# An antibody Fv against Symmachiella acyl carrier protein

The binder covers an acidic surface of acyl carrier protein from Symmachiella, where aspartates and glutamates surround a short leucine-glycine-leucine stretch running from a helix into a loop. Any verdict that a mutation strengthens, weakens or preserves binding comes from computation, as do the structures; nothing is measured.

Target sequence: MTREEIYVEMQQALMDVLGLDADEVEPSSRFFHDLQGESIDLLDLSFQCQKKFGIDLKFQNLTTTGFLDTDDAGNLTAASAQRFQTAYPFLDIDQLRSDPSAEGIKNMLTVDALVSMVEHALTAVSAK

Starting antibody: VH: EVQLLESGGGLVQPGGSLRLSCAVSGISVSEININWVRQAPGKGLEWIGIIYGGGNTYYATWAKGRFTISRDNSKNTVYLQMNSLRAEDTAVYYCARLLSGKLKYKPIALWGQGTLVTVSS VL: DIQMTQSPSSVSASVGDRVTITCQSSPSVVKLVASWYQQKPGKAPKLLIYETSTLQSGVPSRFSGSGSGTDFTLTISSLQPEDFATYYCGGTSSYGRFITFGGGTKVEIK

Modelled complex:
């Protein structure tokens, strides 16, 4: 699938999960802040995308996995940064470093990020 | 500018079937979320179900099995298929769009004019 | 199934009166939030209020909504001649996946 095809399917899933119109979904839209999604809705989106793409992808892992360990100065630890980069090599680690908090991670979860997660997972399946 | 127009109502015998149409103008039917609601003469409103822009459907419990919502994007039209019709299905049938916006508890906002279905011998 | 119980079924009131209509959702694990509709004879319903208390654009400020949990209220602060109609509460679940309506309240002027 092309990235554009993945986006169209993601848009449709977001419409059905959140009751949105098509024009209310943009690549820069943040799932929690701009689309008004909640944690339960992210689980539903994961289920819808598993059905659409035939992959086992848990979007909620971005927000529930421990990427937020900080040192005494409040900087992201090297161990957390490495875990994040290994799981999400397509996301901007510097964005996380600038705000290593639960709200900072939620701000990274845009529609574009969701599409990248699907694209990455599909590429990994194809390589097998 | 968005408009909804129901059609296909009429007289049908008990046990019969009827398909209603909701023609959508001003927007693609796949970009919005459309409900069916009915109202028996002199009675209240009764929600039948919804089809979302991505194609998923949900129904009132009483409607499952007899009523089916479908869509044809090339005709920009939503359908309500009604089977095994009974006298109590006599009503004005409305198609209606959910309110746009990023809100959790979305109400029905834009209604069509309705089409009358009469189930009678 | 979840029901919205609306009361009263009718009210007779004078111009200038305060009218209050109530709606209660049955207990359920599925949360419903109220919307309110006005319907005049021969017309489709018109949305007045959604998400309990948010006034729809173009609706006069004499209409207001309140409530929490399972109990919801529509208030018309000063009834006008054009407000005679039937009013329905609508209960809406998350993103409109399930919708149900109260039985209606007929408001008669005078």
């Amino acid at each position: 699938m092309t990235r554009e095809e993945i986006y169209v399917e993601m848009q449709q899933a977001l419409m059905d999960v959140l009751g949105l119109d098509a024009d209310e979904v943009e690549p820069s839209s943040r799932f929690f802040h701009d689309l008004q999604g909640e944690s339960i809705d992210l689980l539903d989106l994961s289920f819808q995308c598993q059905k659409k793409f035939g992959i086992d992808l848990k979007f909620q892992n971005l927000t529930t996995t421990g990427f937020l360990d900080t040192d005494d100065a409040g900087n992201l630890t090297a161990a957390s940064a490495q875990r994040f980069q290994t799981a999400y090599p397509f996301l901007d680690i510097d964005q996380l470093r600038s705000d290593p908090s639960a709200e900072g991670i939620k701000n990274m979860l845009t529609v574009d990020a969701l599409v990248s997660m699907v694209e990455h997972a599909l590429t990994a399946v194809s390589a097998k | 500018e968005v408009q909804l127009l129901e059609s296909g109502g009429g007289l049908v015998q008990p046990g019969g079937s009827l398909r209603l149409s909701c023609a959508v103008s001003g927007i693609s039917v796949s970009e919005i979320n459309i409900n069916w609601v009915r109202q028996a003469p002199g009675k209240g409103l009764e929600w039948i179900g919804i089809i979302y822009g991505g194609g998923n459907t949900y129904y009132a419990t009483w409607a499952k099995g007899r009523f089916t919502i479908s869509r044809d994007n090339s005709k920009n039209t939503v359908y309500l298929q009604m089977n095994s019709l009974r006298a109590e299905d006599t009503a004005v049938y409305y198609c209606a769009r959910l309110l746009s916006g990023k809100l959790k508890y979305k109400p029905i906002a834009l209604w069509g004019q309705g089409t009358l279905v009469t189930v009678s011998s | 199934d979840i029901q919205m119980t609306q009361s009263p079924s009718s009210v007779s009131a004078s111009v200038g009166d305060r009218v209050t209509i109530t709606c209660q959702s049955s207990p359920s694990v599925v949360k419903l939030v109220a919307s309110w509709y006005q319907q005049k004879p021969g017309k489709a319903p018109k949305l007045l209020i959604y998400e309990t208390s948010t006034l729809q654009s173009g609706v006069p400020s004499r209409f207001s909504g309140s409530g929490s949990g399972t109990d919801f209220t529509l208030t018309i602060s000063s009834l006008q001649p054009e407000d005679f109609a039937t009013y329905y509460c609508g209960g809406t679940s998350s993103y409109g996946r399930f919708i149900t309506f109260g039985g209606g309240t007929k408001v008669e002027i005078k």

Residues are numbered sequentially along each chain, not by an antibody scheme. Each trial modifies the best design so far, called the incumbent.

## Trial 1

What does heavy-chain Y52L do in CDR-H2?

Result: It is expected to hurt badly. The tyrosine rests against target D16 and G19, whereas the leucine version has no reliable modelled pose. Glycine leaves the backbone exposed, and a flat ring probably covers it better than a branched side chain.

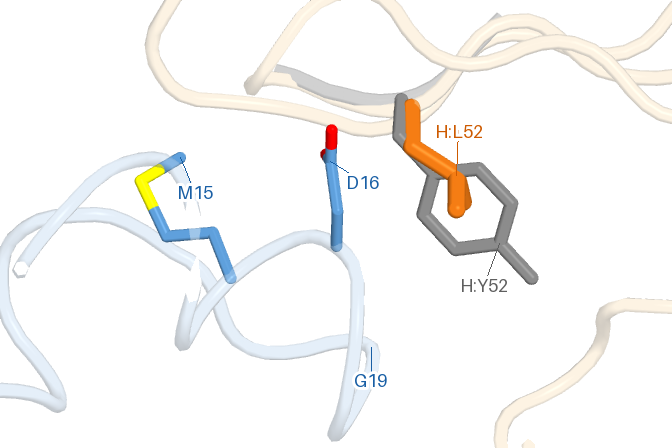
Heavy-chain Y52L by target M15, D16 and G19, with the old side chain gray, the new one orange and target residues blue. The close-ups each come from a single predicted structure, whose polar contacts are dashed; a bond that most other predictions lack is treated as absent in the text.

## Trial 2

How does heavy-chain R97G fare in CDR-H3?

Result: The mutant is predicted to bind far more weakly. Arginine forms a salt bridge with target D21, and with glycine the complex cannot be placed with confidence. Losing that charge pairing is a plausible cause.

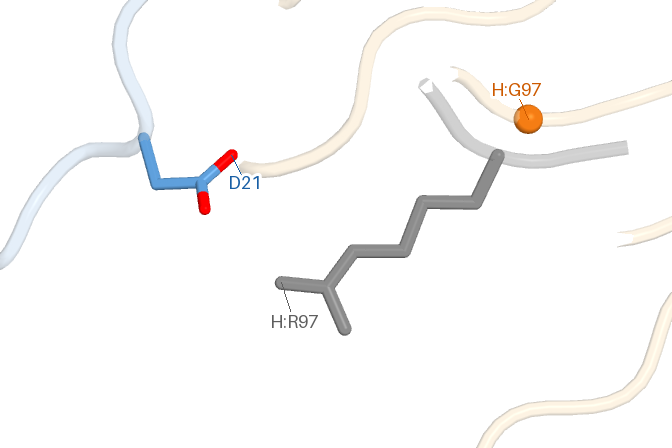
Heavy-chain R97G beside target D21.

## Trial 3

What happens with heavy-chain S30E + Y52S + G54N?

Result: A large predicted loss, with no dependable pose. In the incumbent, S30 grazes target M15, Y52 covers D16 and G19, and the G54 backbone hydrogen-bonds to D16. Removing the ring is a likely contributor, but the mutations cannot be separated.

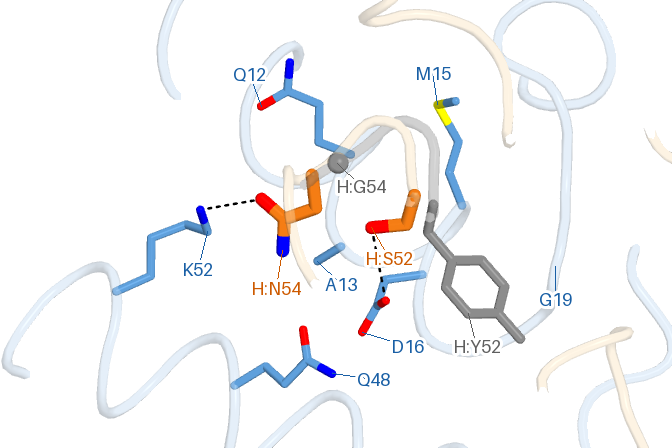
Heavy-chain G54N and Y52S near target M15, D16, G19 and Q48.

## Trial 4

What follows from heavy-chain K102H in CDR-H3?

Result: This is expected to be a stronger binder, and it becomes the incumbent. Histidine keeps lysine's packing against target L20, E24 and L35 and also reaches Q36. Heavy-chain S100 gains a hydrogen bond to target D21, while heavy-chain N33 loses its bonds to the G19 and L20 backbone, and N56 its side-chain bond to D16. Broader packing may help here, though these trade-offs leave the cause uncertain.

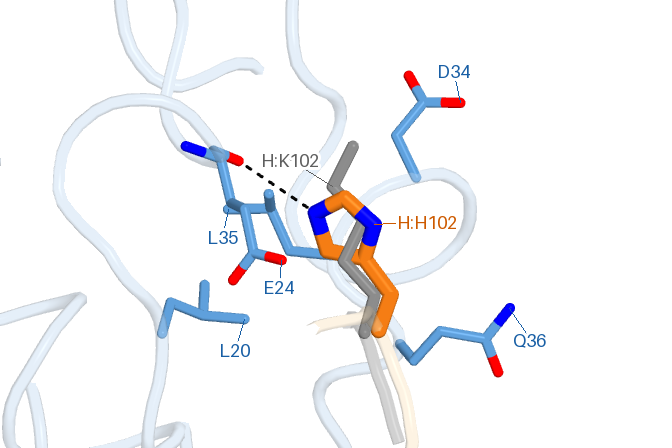
Heavy-chain K102H among target L20, E24, L35 and Q36.

## Trial 5

How do heavy-chain S30F + R97Y and light-chain Y95N work together?

Result: They are expected to hurt severely. F30 still only brushes target M15, and Y97 replaces the D21 salt bridge with a hydrogen bond. Light-chain N95 keeps touching target L18 and bonding to D41, and adds a bond to the V17 backbone, but no longer packs against D41. Heavy-chain K104 switches its salt bridge from target E38 to D41. The lost charge at heavy-chain 97 may matter, as in trial 2.

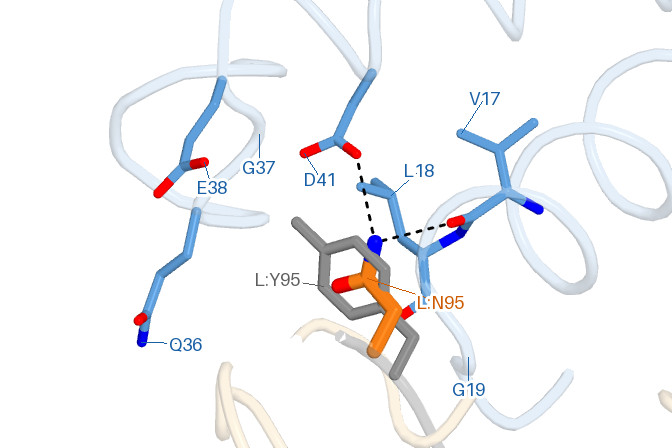
Light-chain Y95N near target V17, L18 and D41.

## Trial 6

What is the effect of heavy-chain E31D + Y52F + H102K?

Result: The design is predicted to bind more weakly. D31 preserves the contacts with target A22, and F52 those with D16 and G19, while K102 packs only against E24. Heavy-chain S100 loses its D21 bond, though N33 and K106 gain bonds to the target backbone. No single mutation can be blamed.

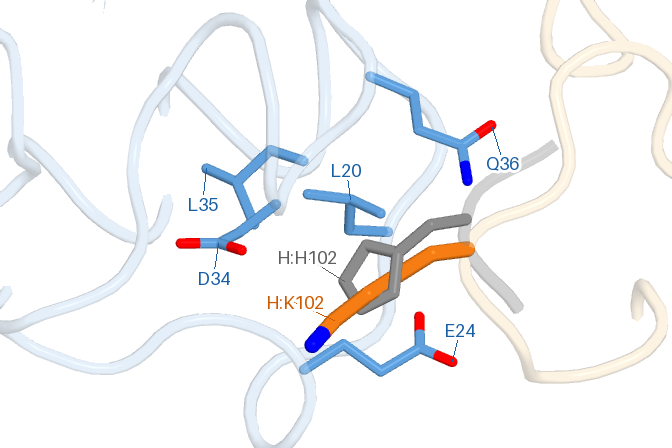
Heavy-chain H102K with target L20, E24, L35 and Q36.

## Trial 7

Where does heavy-chain Y52M lead?

Result: To a steep predicted loss. The tyrosine's packing on target D16 and G19 gives way to a complex with no trustworthy pose. Methionine is hydrophobic but flexible, suggesting that hydrophobicity alone is insufficient here.

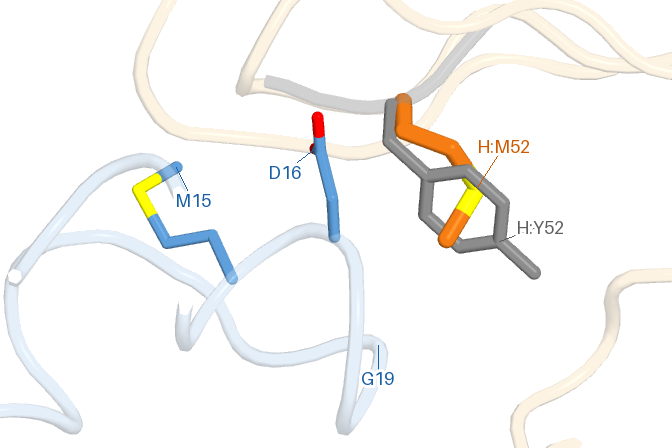
Heavy-chain Y52M by target M15, D16 and G19.

## Trial 8

What do heavy-chain E31S + N56S do in CDR-H1 and CDR-H2?

Result: They are expected to help, and both join the incumbent. S31 keeps the backbone bond to target A22 but gives up packing there. S56 adds a side-chain hydrogen bond to D16. Heavy-chain N33 bonds again to the target G19 and L20 backbone, and K106 to G19, while S100 releases D21. Both the new hydroxyl bond and the removal of a negative charge near an acidic surface could contribute.

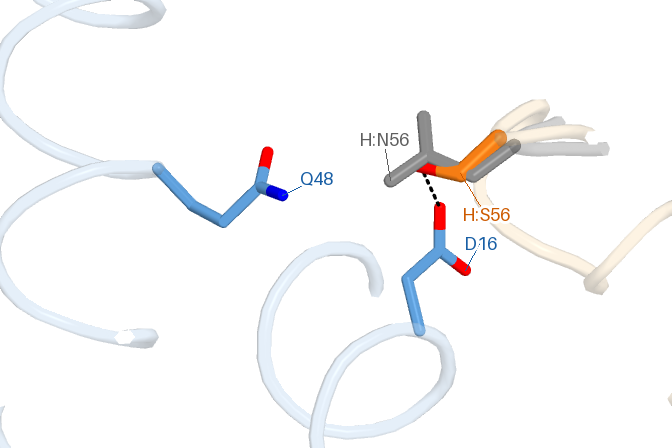
Heavy-chain N56S beside target D16 and Q48.

## Trial 9

What comes of heavy-chain Y52L + K106T with light-chain R97L?

Result: A much weaker binder is expected, and its pose is unresolved. The mutations remove the ring over target G19, the lysine that bonds to the G19 backbone, and the light-chain arginine that engages the V17 backbone and D44. Y52L alone gave a large predicted loss earlier, so little can be inferred about the others.

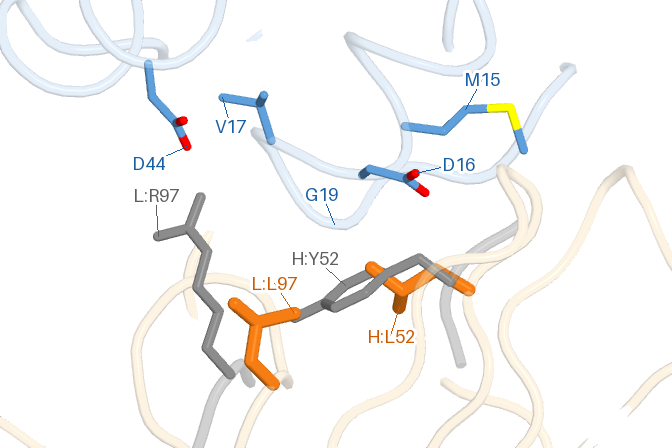
Heavy-chain Y52L and light-chain R97L near target D16, V17, G19 and D44.

## Trial 10

How does heavy-chain H102K behave by itself?

Result: Predicted binding is about the same, and the incumbent stays. Lysine packs against target E24, L35 and Q36 but lacks histidine's L20 contact and its bond to the D34 backbone. Histidine's advantage in trial 4 apparently depends on the surrounding sequence.

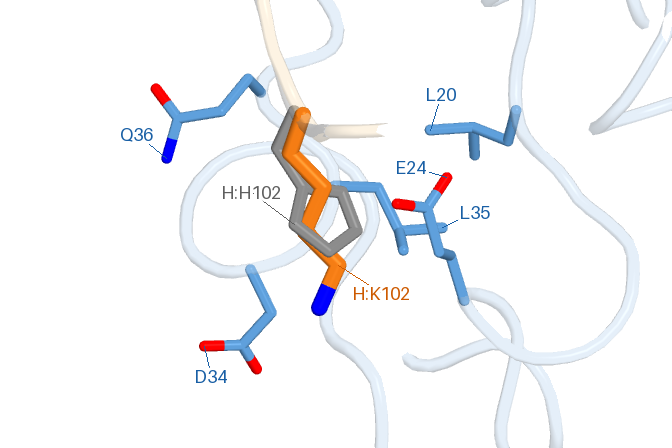
Heavy-chain H102K near target L20, E24, D34, L35 and Q36.

## Trial 11

What about heavy-chain I32Y + H102Y + K104H?

Result: The combination is a predicted loss. Y32 gains contacts with target D21 and D23, while Y102 bonds to E24 and Q36 but leaves L20 and D34. H104 trades the E38 salt bridge for hydrogen bonds to E38 and Q36. Elsewhere, heavy-chain R97 loses its D21 salt bridge and G54 its D16 bond. New contacts, including a salt bridge from heavy-chain K106 to target E24, seem not to compensate.

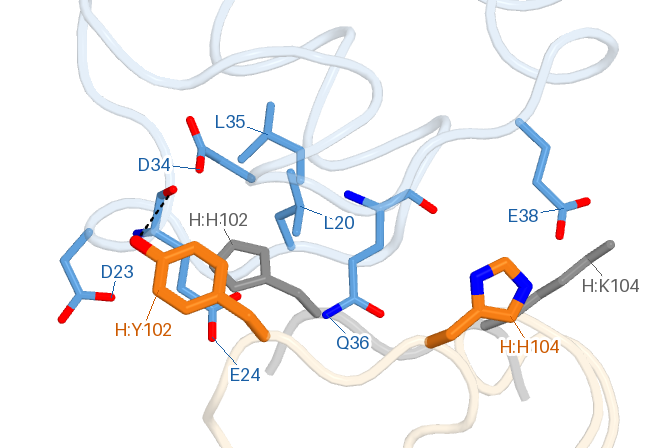
Heavy-chain H102Y and K104H near target E24, L35, Q36 and E38.

## Trial 12

How does heavy-chain Y52M fare in the present incumbent?

Result: It is predicted to bind far more weakly. Methionine touches target D16 but misses G19, and heavy-chain N33 loses its bond to the L20 backbone. This supports the idea that a ring is needed to cover the glycine.

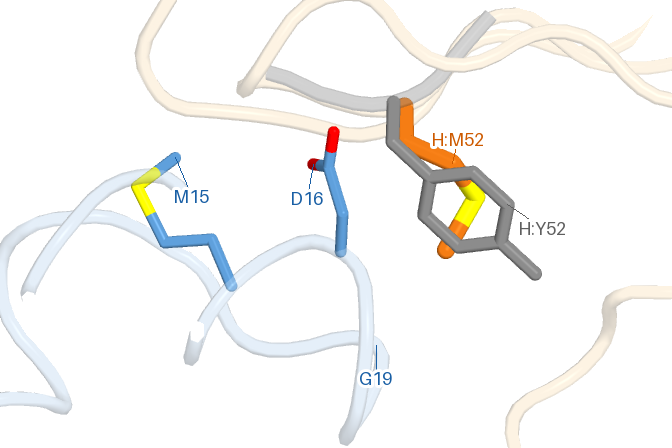
Heavy-chain Y52M alongside target M15, D16 and G19.

## Trial 13

What does heavy-chain S30L do in CDR-H1?

Result: No appreciable change in binding is predicted, so serine stays. Both residues only skim target M15, probably leaving leucine little surface to bury.

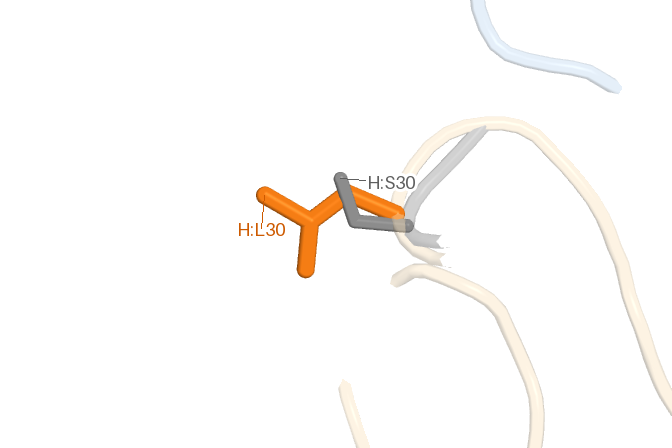
Heavy-chain S30L, with no target residue near enough to be drawn.

## Trial 14

What is the effect of heavy-chain S56T?

Result: Expected binding holds roughly level, and the incumbent is unchanged. Threonine keeps serine's contacts with target D16 and adds a hydrogen bond to Q48. Either small hydroxyl side chain appears to suit the aspartate.

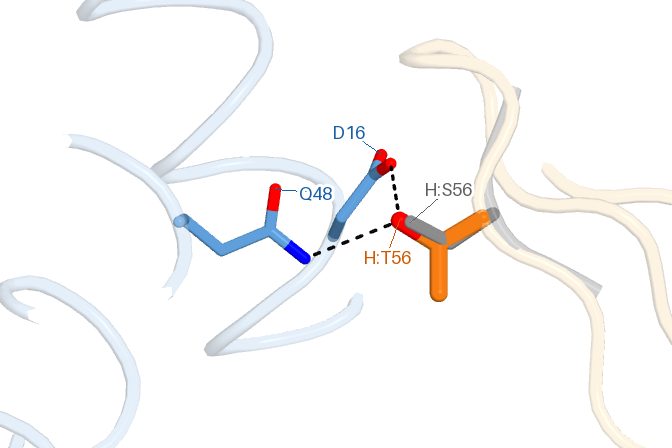
Heavy-chain S56T beside target D16 and Q48.

## Trial 15

What happens with heavy-chain N33Y + Y52R + S56G?

Result: They are expected to hurt greatly, and no credible pose emerges. The replaced side chains all engage target D16, G19 or L20. Losing the Y52 ring may be enough to explain the result, though it is not isolated here.

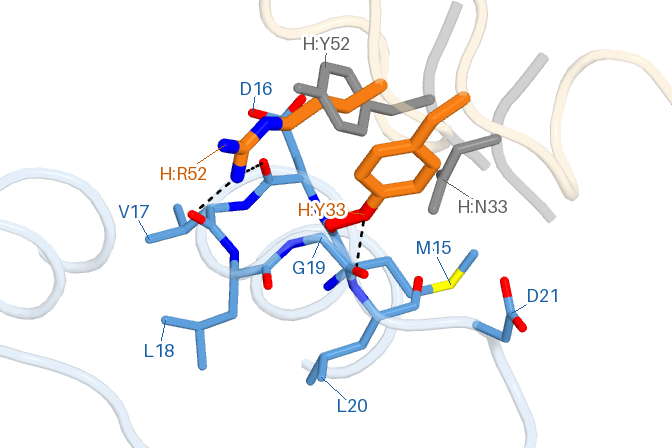
Heavy-chain N33Y and Y52R near target M15, D16, G19 and L20.

## Trial 16

How do heavy-chain N33H + S100K + H102K fare?

Result: The design is predicted to bind more tightly and becomes the incumbent. H33 keeps the bonds to the target G19 and L20 backbone and adds packing against M15, G19 and L20. Where S100 hardly reaches target D21 and E24, K100 lies against both and forms a salt bridge with D23. K102 retains only the L20 and Q36 contacts. Since H102K alone made little difference, the gain probably involves H33, K100 or both.

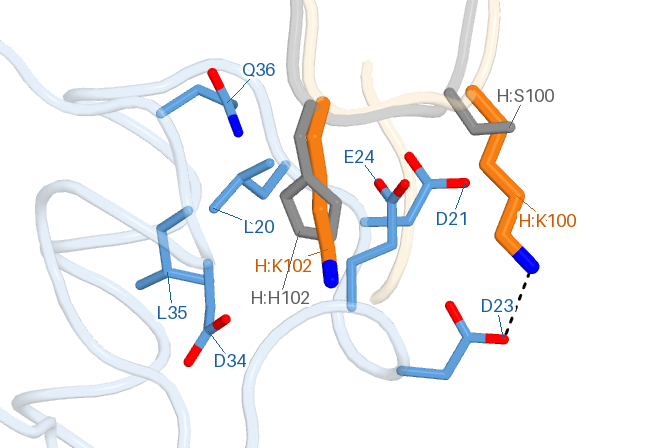
Heavy-chain H102K and S100K near target L20, D21, D23, E24 and Q36.

## The resulting design

The best design overall comes from trial 16: VH: EVQLLESGGGLVQPGGSLRLSCAVSGISVSSIHINWVRQAPGKGLEWIGIIYGGGSTYYATWAKGRFTISRDNSKNTVYLQMNSLRAEDTAVYYCARLLKGKLKYKPIALWGQGTLVTVSS VL: DIQMTQSPSSVSASVGDRVTITCQSSPSVVKLVASWYQQKPGKAPKLLIYETSTLQSGVPSRFSGSGSGTDFTLTISSLQPEDFATYYCGGTSSYGRFITFGGGTKVEIK

It carries heavy-chain E31S + N33H + N56S + S100K, with position 102 back to lysine. It is expected to be a much stronger binder than the start, and its interface is modelled with confidence.

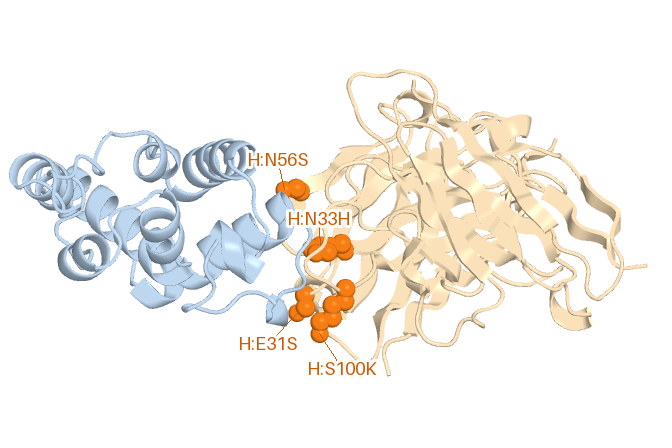
The final complex, with the target pale blue, the binder pale orange and side chains that differ from the start as orange spheres.

## What this target wants

The predictions favor an aromatic ring at heavy-chain 52, over target D16 and G19. Tyrosine is best supported; phenylalanine keeps the contacts but appears only in a combination predicted to be weaker. Nearby, they favor serine or threonine at heavy-chain 56 for D16, and a residue at heavy-chain 33 that bonds to the G19 and L20 backbone, histidine in the best design.

They also favor positive charges facing the target's acids, most clearly heavy-chain R97 opposite D21. Heavy-chain K100 pairs with target D23, heavy-chain K104 with E38 and light-chain R97 with D44, while light-chain Y95 covers L18 and D41, though none of these is tested alone. Heavy-chain 102 accepts lysine or histidine, and heavy-chain 30 offers little.

The changes to avoid, on these predictions, are non-aromatic residues at heavy-chain 52, loss of the heavy-chain 97 arginine, and new contacts that come at the expense of established salt bridges.